Designing a minibinder for methylated-DNA--protein-cysteine methyltransferase

Let us begin with an arginine near the start of a helix, offering a partner both a long side chain and an exposed backbone. It belongs to our target, the DNA repair protein methylated-DNA--protein-cysteine methyltransferase, here from Lamiinae.

The target sequence, possibly a single domain, is: MLKCAISKLTHEEYKKLRNFQVTYGVADSKFGKCCMALHGPQICFASFVNDAPSESVALQELKAQFPKASFTEDNTLIQAKAEVIFDDSLSREVEVLLKGTSFQIKVWEELVNLPRGSTCSYEDVAKALGNSKAVRAVANSVAKNKVAYLVPCHRVIKKGGGLGKYRSGPERKLRILKDEKALPFAKP

Our starting binder, 67 residues long, is: QNPFKNFSKEELFAAIRRIRRASRKATDGKVKKLLKKLRDDVIEVADKRADDEDDDEFWNKIFSGKD

Backbone model:
């Protein structure tokens, strides 16, 4: 079982911080290569990088997410972290740092509560937030997730079974959903 | 028909702020239902507009407010 302990940081709160340290690297996973970043014990970035985005694009996105941060590369540490995250035989809790607007953070928090092996619609997420008319805003927030897999945006699909968007493409979304035994609820 | 359809984004923000303030003060259930419908009408217009515009920080003011 994988549990996520969530910390939240608005863009305005981030601007007030000094000496923000980020350790990053590229790890292998059962779903392909993943670029991940840590702030202390907290995972603050994760992006699959096999085809698109490339490693260089993912690093660009990481640096844009944390302007003025200090970045240190440590692939050994990141690989060790990834091995724990992606090993389903382990009972583990990981710390996650969500940085975004207040609305984005609320959306991502709602996603973290989606059980493995389940899917829901974008409309379901909007309703859960008490904001049933904000379906497009939810979809846009889901698409802007910076912590792939741990914030399980792959579990959000269109009503009627379509996959919707996924940053790393529909084939990776299907691979993750298959591994979670969420097929047949997800159809291309 | 949505009464906020032609509001600017600044007018949408002003409207929802007033609606939320009124909703916090309201004690009558019928008034609360009307204010919730008006809030939903503003959100519906904002949702369409935010999809076409890249101003997450502004739209957050509209989407993240409490009733």
């Amino acid at each position: 079982m994988l549990k996520c302990a969530i910390s939240k940081l608005t863009h305005e709160e981030y601007k007030k911080l000094r000496n923000f340290q980020v350790t990053y690297g590229v790890a292998d996973s059962k779903f392909g290569k993943c670029c991940m970043a840590l702030h202390g014990p907290q995972i603050c970035f994760a992006s699959f990088v096999n085809d698109a985005p490339s490693e260089s694009v993912a690093l660009q996105e990481l640096k844009a997410q944390f302007p003025k941060a200090s970045f240190t590369e440590d692939n050994t540490l990141i690989q060790a972290k990834a091995e724990v995250i992606f090993d389903d035989s382990l009972s583990r809790e990981v710390e996650v740092l969500l940085k975004g607007t207040s609305f984005q953070i609320k959306v991502w928090e709602e996603l973290v509560n989606l059980p493995r092996g389940s899917t829901c619609s974008y409309e379901d997420v909007a309703k859960a937030l008490g904001n049933s008319k904000a379906v497009r805003a939810v979809a846009n927030s889901v698409a802007k997730n910076k912590v792939a897999y741990l914030v399980p945006c792959h579990r959000v699909i269109k009503k009627g079974g379509g996959l919707g968007k996924y940053r790393s493409g529909p084939e990776r979304k299907l691979r993750i959903l298959k591994d979670e035994k969420a097929l047949p609820f997800a159809k291309p | 028909q949505n009464p906020f359809k032609n509001f600017s984004k600044e007018e949408l923000f002003a409207a929802i702020r007033r609606i939320r303030r009124a909703s916090r003060k309201a004690t009558d259930g019928k008034v609360k239902k009307l204010l919730k419908k008006l809030r939903d009408d503003v959100i519906e217009v904002a949702d369409k507009r935010a999809d076409d515009e890249d101003d997450d920080e502004f739209w957050n003011k509209i989407f993240s407010g409490k009733d």

All structures and binding outcomes here are computational estimates, and none has been measured.

That arginine is target Arg136, and binder Asp47, in helix 2, hydrogen bonds to its backbone. The binder's helix 3 lies against target Ser102 and Phe103. Each candidate is made from, and compared with, the best design so far, which we call the template.

We start with binder Glu44 to Tyr, in helix 2, which ranks far worse. The glutamate only grazes target Lys133, yet with tyrosine the binder cannot be placed reliably. So faint a contact does not explain the result.

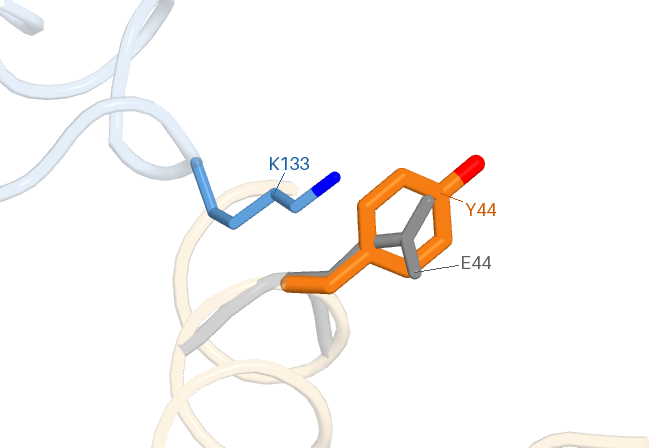
Binder Glu44 to Tyr beside target Lys133, with the old side chain gray, the new one orange and the target blue. The close-ups each come from a single predicted structure, whose polar contacts are dashed; the text goes by what most predictions agree on, which may be fewer bonds.

Binder Phe13 to Leu, in helix 1, is expected to help. Neither residue keeps contact with the target, but binder Asp56 now packs against target Lys144, and binder Ser64 against target Ser102. Perhaps the helices settle differently. This candidate becomes the template.

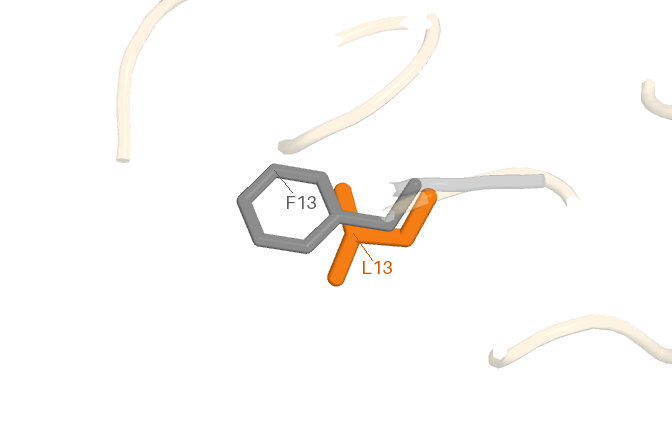
Binder Phe13 to Leu, with no target residue near enough to draw.

Next, binder Ile43 to Leu, in helix 2, ranks far worse. Isoleucine rests on the target loop at Asn131, Lys133 and Ala134, whereas leucine merely brushes Asn131 and Lys133. Branching close to the backbone seems to fit this surface.

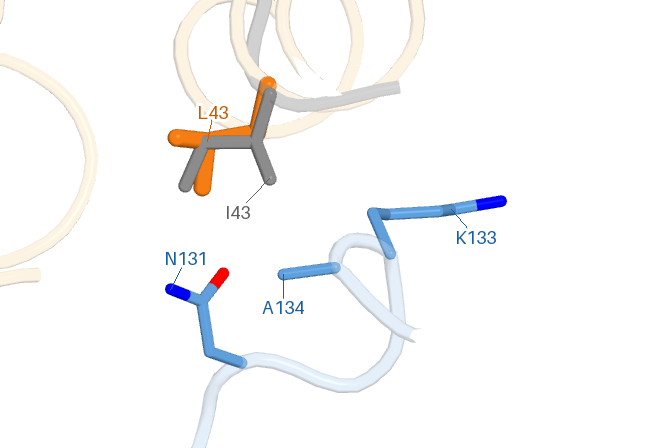
Binder Ile43 to Leu, with target Asn131, Lys133 and Ala134.

Changing binder Arg39 to Phe, a turn earlier, is expected to hurt greatly. The ring lies against target Asn131 but cannot replace arginine's hydrogen bond to the backbone of target Gly130. Binder Asp51 also loses its bond to target Asn140. The new packing is apparently poor compensation.

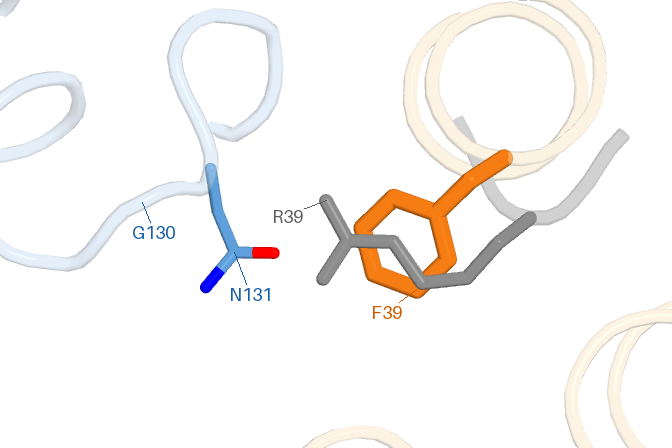
Binder Arg39 to Phe, with target Gly130 and Asn131.

With binder Asp54 to Phe, in the loop before helix 3, the candidate ranks far worse. Aspartate forms a salt bridge with target Lys144, while the variant has no dependable arrangement on the target. Removing that charge pair may contribute.

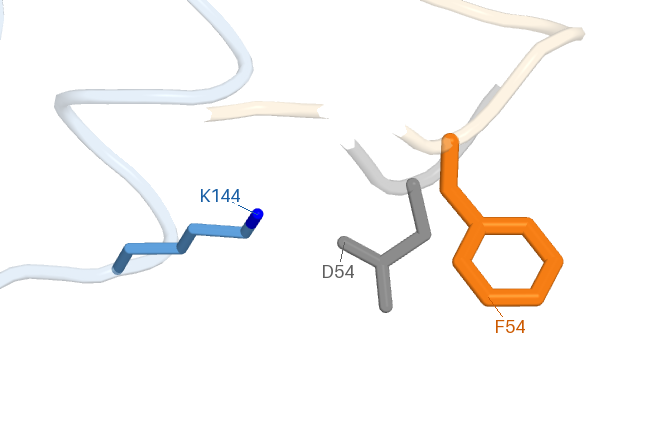
Binder Asp54 to Phe, laid onto the template's pose, with target Lys144.

Now we combine binder Ala50 to Val, Trp59 to Met and Phe63 to Leu, and the candidate ranks better. In helix 2, valine reaches target Arg136, Ala137 and Asn140, where alanine has no lasting contact. In helix 3, methionine grazes target Ala137, and leucine keeps the ring's packing against target Phe103 and Ala134. Binder Asp51 gives up its contacts with Arg136 and Asn140. Valine's added packing could explain the gain, but we cannot separate the substitutions. All three enter the template.

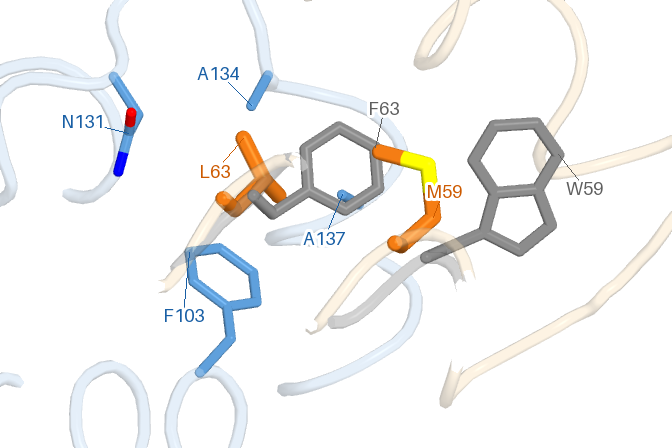
Binder Phe63 to Leu and Trp59 to Met, with target Phe103, Asn131, Ala134 and Ala137.

Together, binder Asp47 to Asn, Asp56 to Glu and Glu57 to Lys are expected to hurt badly. Asn47 still bonds to the backbone of target Arg136 and Ala137, but lacks the negative charge that suits the start of a helix. In helix 3, Glu56 keeps the salt bridge to target Lys144 while losing the packing, and Lys57 finds no partner. A less negative binder may suit this basic surface poorly.

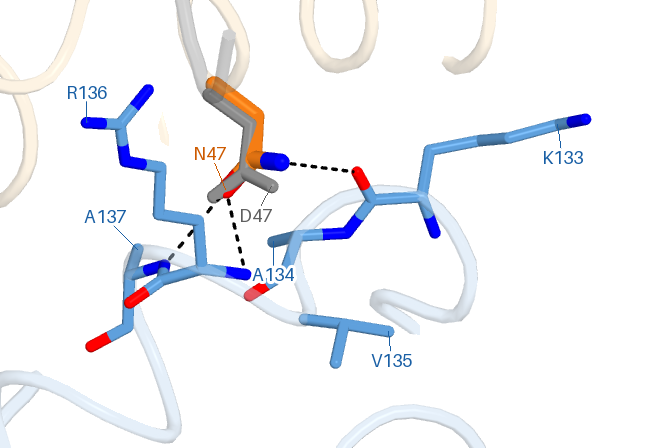
Binder Asp47 to Asn, with target Lys133 through Ala137.

Binder Asn60 to Asp, in helix 3, ranks better. Both residues hydrogen bond to the backbone of target Ser102 and Phe103, and aspartate extends the packing from target Thr101 to Ser102. Another target helix begins here, so a carboxylate plausibly suits its free amide groups. We carry Asp60 forward.

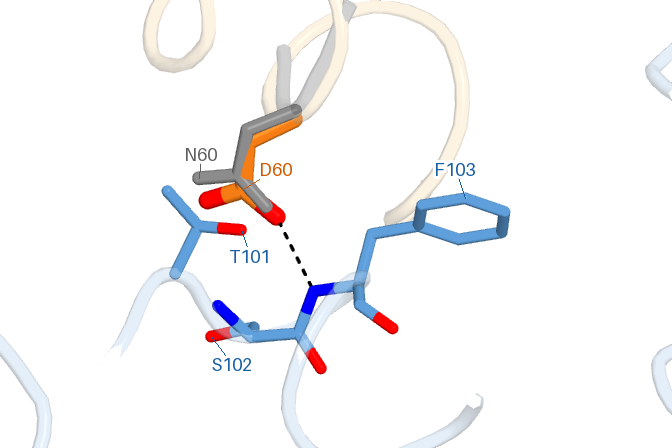
Binder Asn60 to Asp, with target Thr101, Ser102 and Phe103.

A candidate with binder Arg39 to Ala, Asp47 to Glu and Lys66 to Ser ranks far worse. The bond to target Gly130 disappears, as does the binder tail's light touch on target Ser102. Glu47 loses the backbone bond to target Val135, and binder Val50 leaves target Ala137 and Asn140. The longer acid may displace helix 2, though its effect is not isolated.

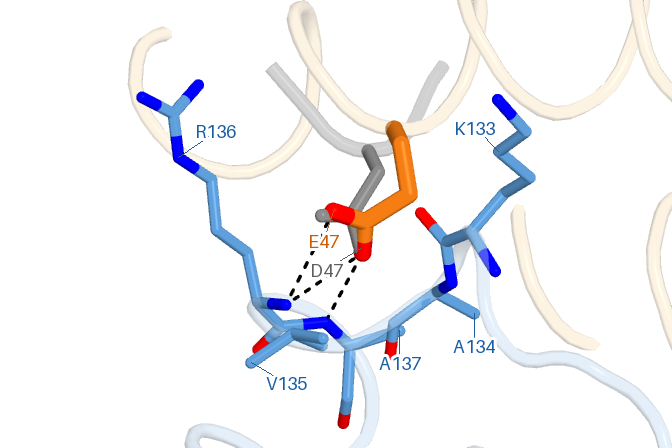
Binder Asp47 to Glu, with target Lys133 through Ala137.

Back in the loop, binder Asp54 to Ser is expected to hurt. The salt bridge to target Lys144 goes, and binder Val50 slips off target Ala137. Since a small residue also falls short here, the charge probably matters.

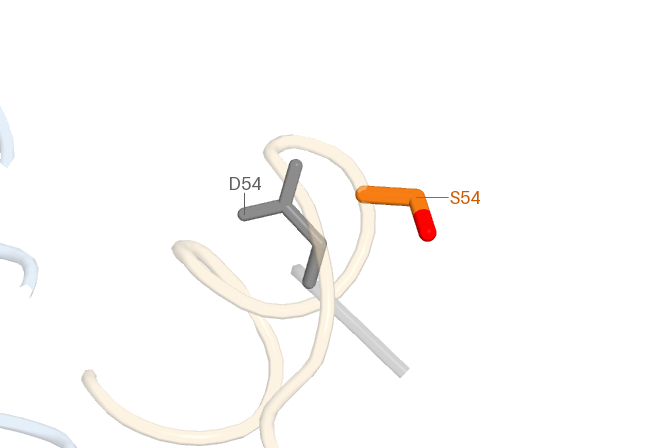
Binder Asp54 to Ser, with the old binder laid onto the new pose and no target residue near enough to draw.

Taking binder Leu63 to Gly gives a candidate that ranks far worse. Glycine makes a backbone hydrogen bond to target Asn131, but leucine's packing against target Phe103, Asn131 and Ala134 is gone. That likely uncovers a nonpolar patch, and glycine may also loosen helix 3.

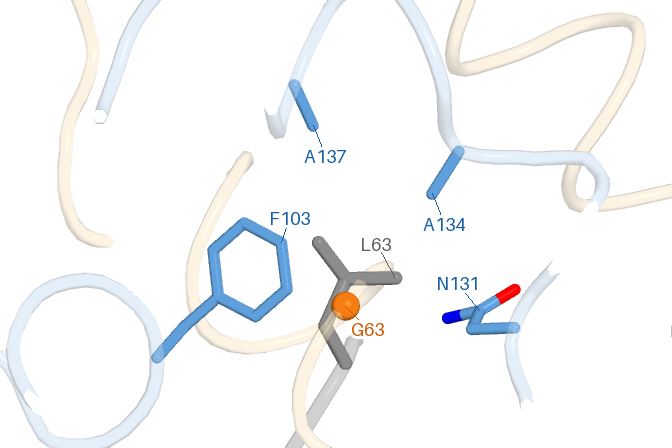
Binder Leu63 to Gly, with target Phe103, Asn131, Ala134 and Ala137.

The combination of binder Arg39 to Gln, Asp54 to Gln and Lys66 to Val is expected to hurt severely. None of the new residues engages the target consistently. Losing both the Gly130 hydrogen bond and the Lys144 salt bridge is a likely cause, though we cannot divide the blame.

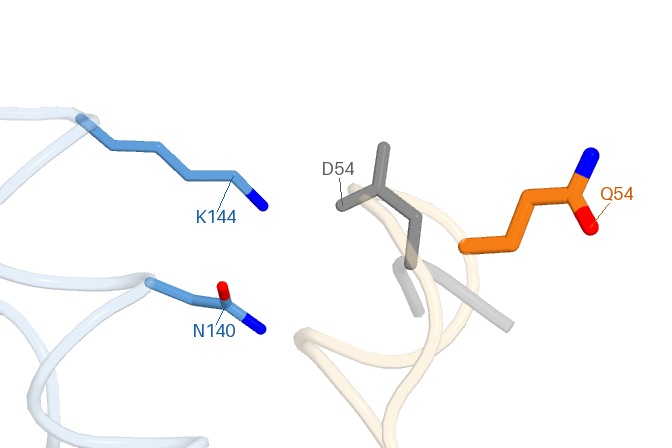
Binder Asp54 to Gln, with target Asn140 and Lys144.

Binder Ile43 to Gln ranks worse. Packing against target Lys133 and Ala134 gives way to a glancing contact with target Asn131. As with leucine, the replacement seems to lack the shape this loop accepts.

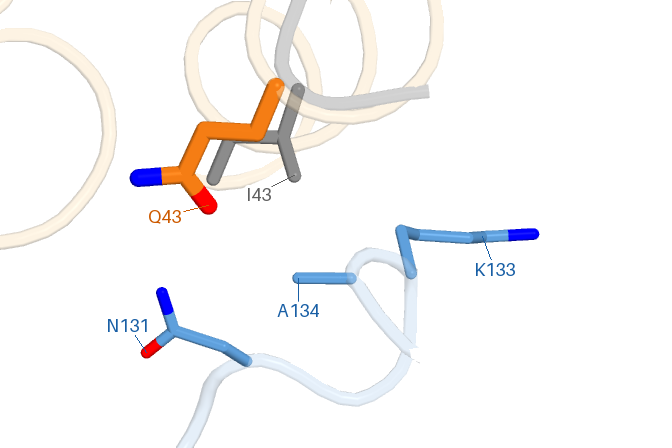
Binder Ile43 to Gln, with target Asn131, Lys133 and Ala134.

Consider binder Val50 to Ile, Met59 to Lys and Leu63 to Ala, which together rank far worse. No trustworthy complex emerges, so we have no new contacts to read. Crowding near target Ala137, an added charge or reduced cover of target Phe103 could each contribute.

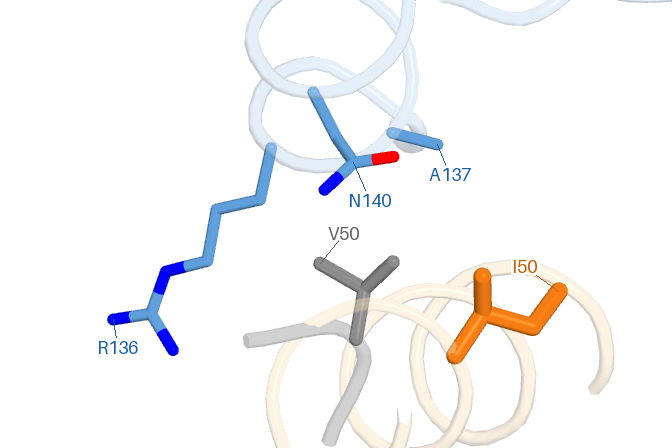
Binder Val50 to Ile, laid onto the template's pose, with target Arg136, Ala137 and Asn140.

Binder Glu44 to Tyr, Lys48 to Ile and Asp54 to Glu are jointly expected to hurt greatly. Tyr44 skims target Lys133 as glutamate does, and Ile48 retains the bond from its own backbone to target Arg136. But Glu54 misses target Lys144 despite its charge, and binder Val50 loses its packing. Length may matter at position 54, although Tyr44 ranks far worse on its own in the starting design.

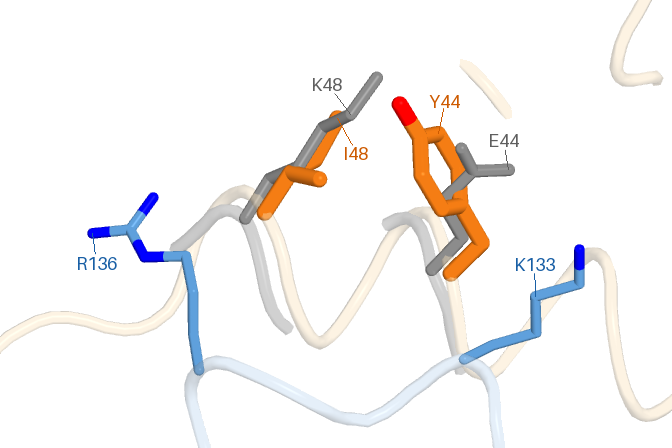
Binder Lys48 to Ile and Glu44 to Tyr, with target Lys133 and Arg136.

With binder Asp56 to Ser, the candidate ranks far worse. Aspartate hydrogen bonds to target Gln104 and pairs with target Lys144, while serine only brushes target Thr101 and Gln104. It presumably lacks both the reach and the charge for this job.

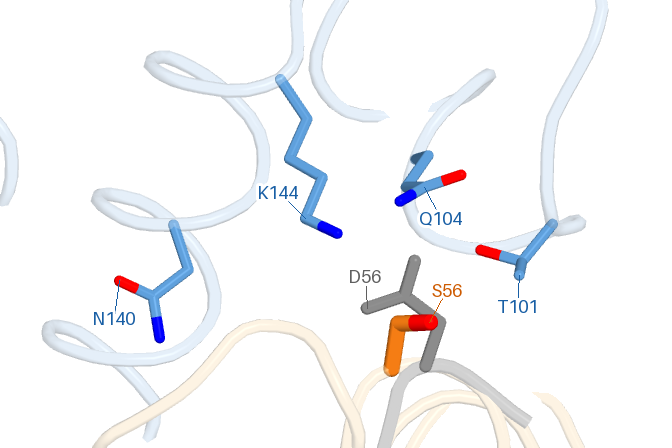
Binder Asp56 to Ser, with target Thr101, Gln104, Asn140 and Lys144.

The best design therefore carries Phe13 to Leu, Ala50 to Val, Trp59 to Met, Asn60 to Asp and Phe63 to Leu. It ranks far better than the start, and its interface is predicted with confidence.

Its sequence is: QNPFKNFSKEELLAAIRRIRRASRKATDGKVKKLLKKLRDDVIEVADKRVDDEDDDEFMDKILSGKD

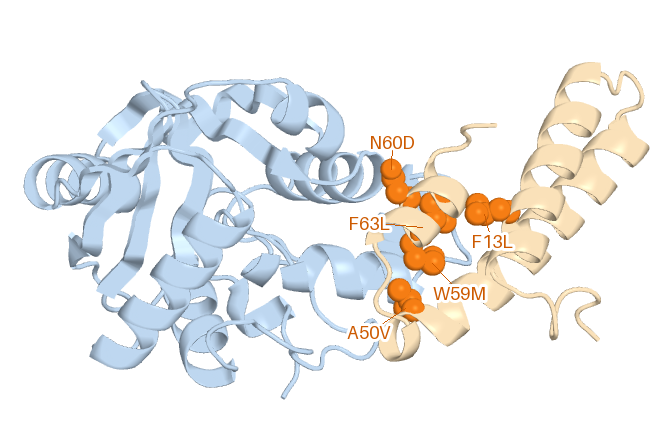
The final complex, with the target pale blue, the binder pale orange and the substituted side chains as orange spheres.

So what does this target want? The predictions favor short acidic side chains on the binder: Asp47 and Asp60 at the starts of target helices, and Asp54 and Asp56 beside target Lys144. The case for Asp47 is less direct, since it never changes alone. They also favor binder Arg39 reaching the backbone of target Gly130.

For packing, they favor binder Ile43 against target Lys133 and Ala134, and binder Leu63 against target Phe103. Binder Val50, beside target Arg136, is supported only as part of a combination, and binder Leu13 appears to help from outside the interface. The predictions argue against aromatic rings at binder positions 39, 44 and 54, removing the interface acids, stripping the side chain from position 63, and assuming that leucine can stand in for Ile43.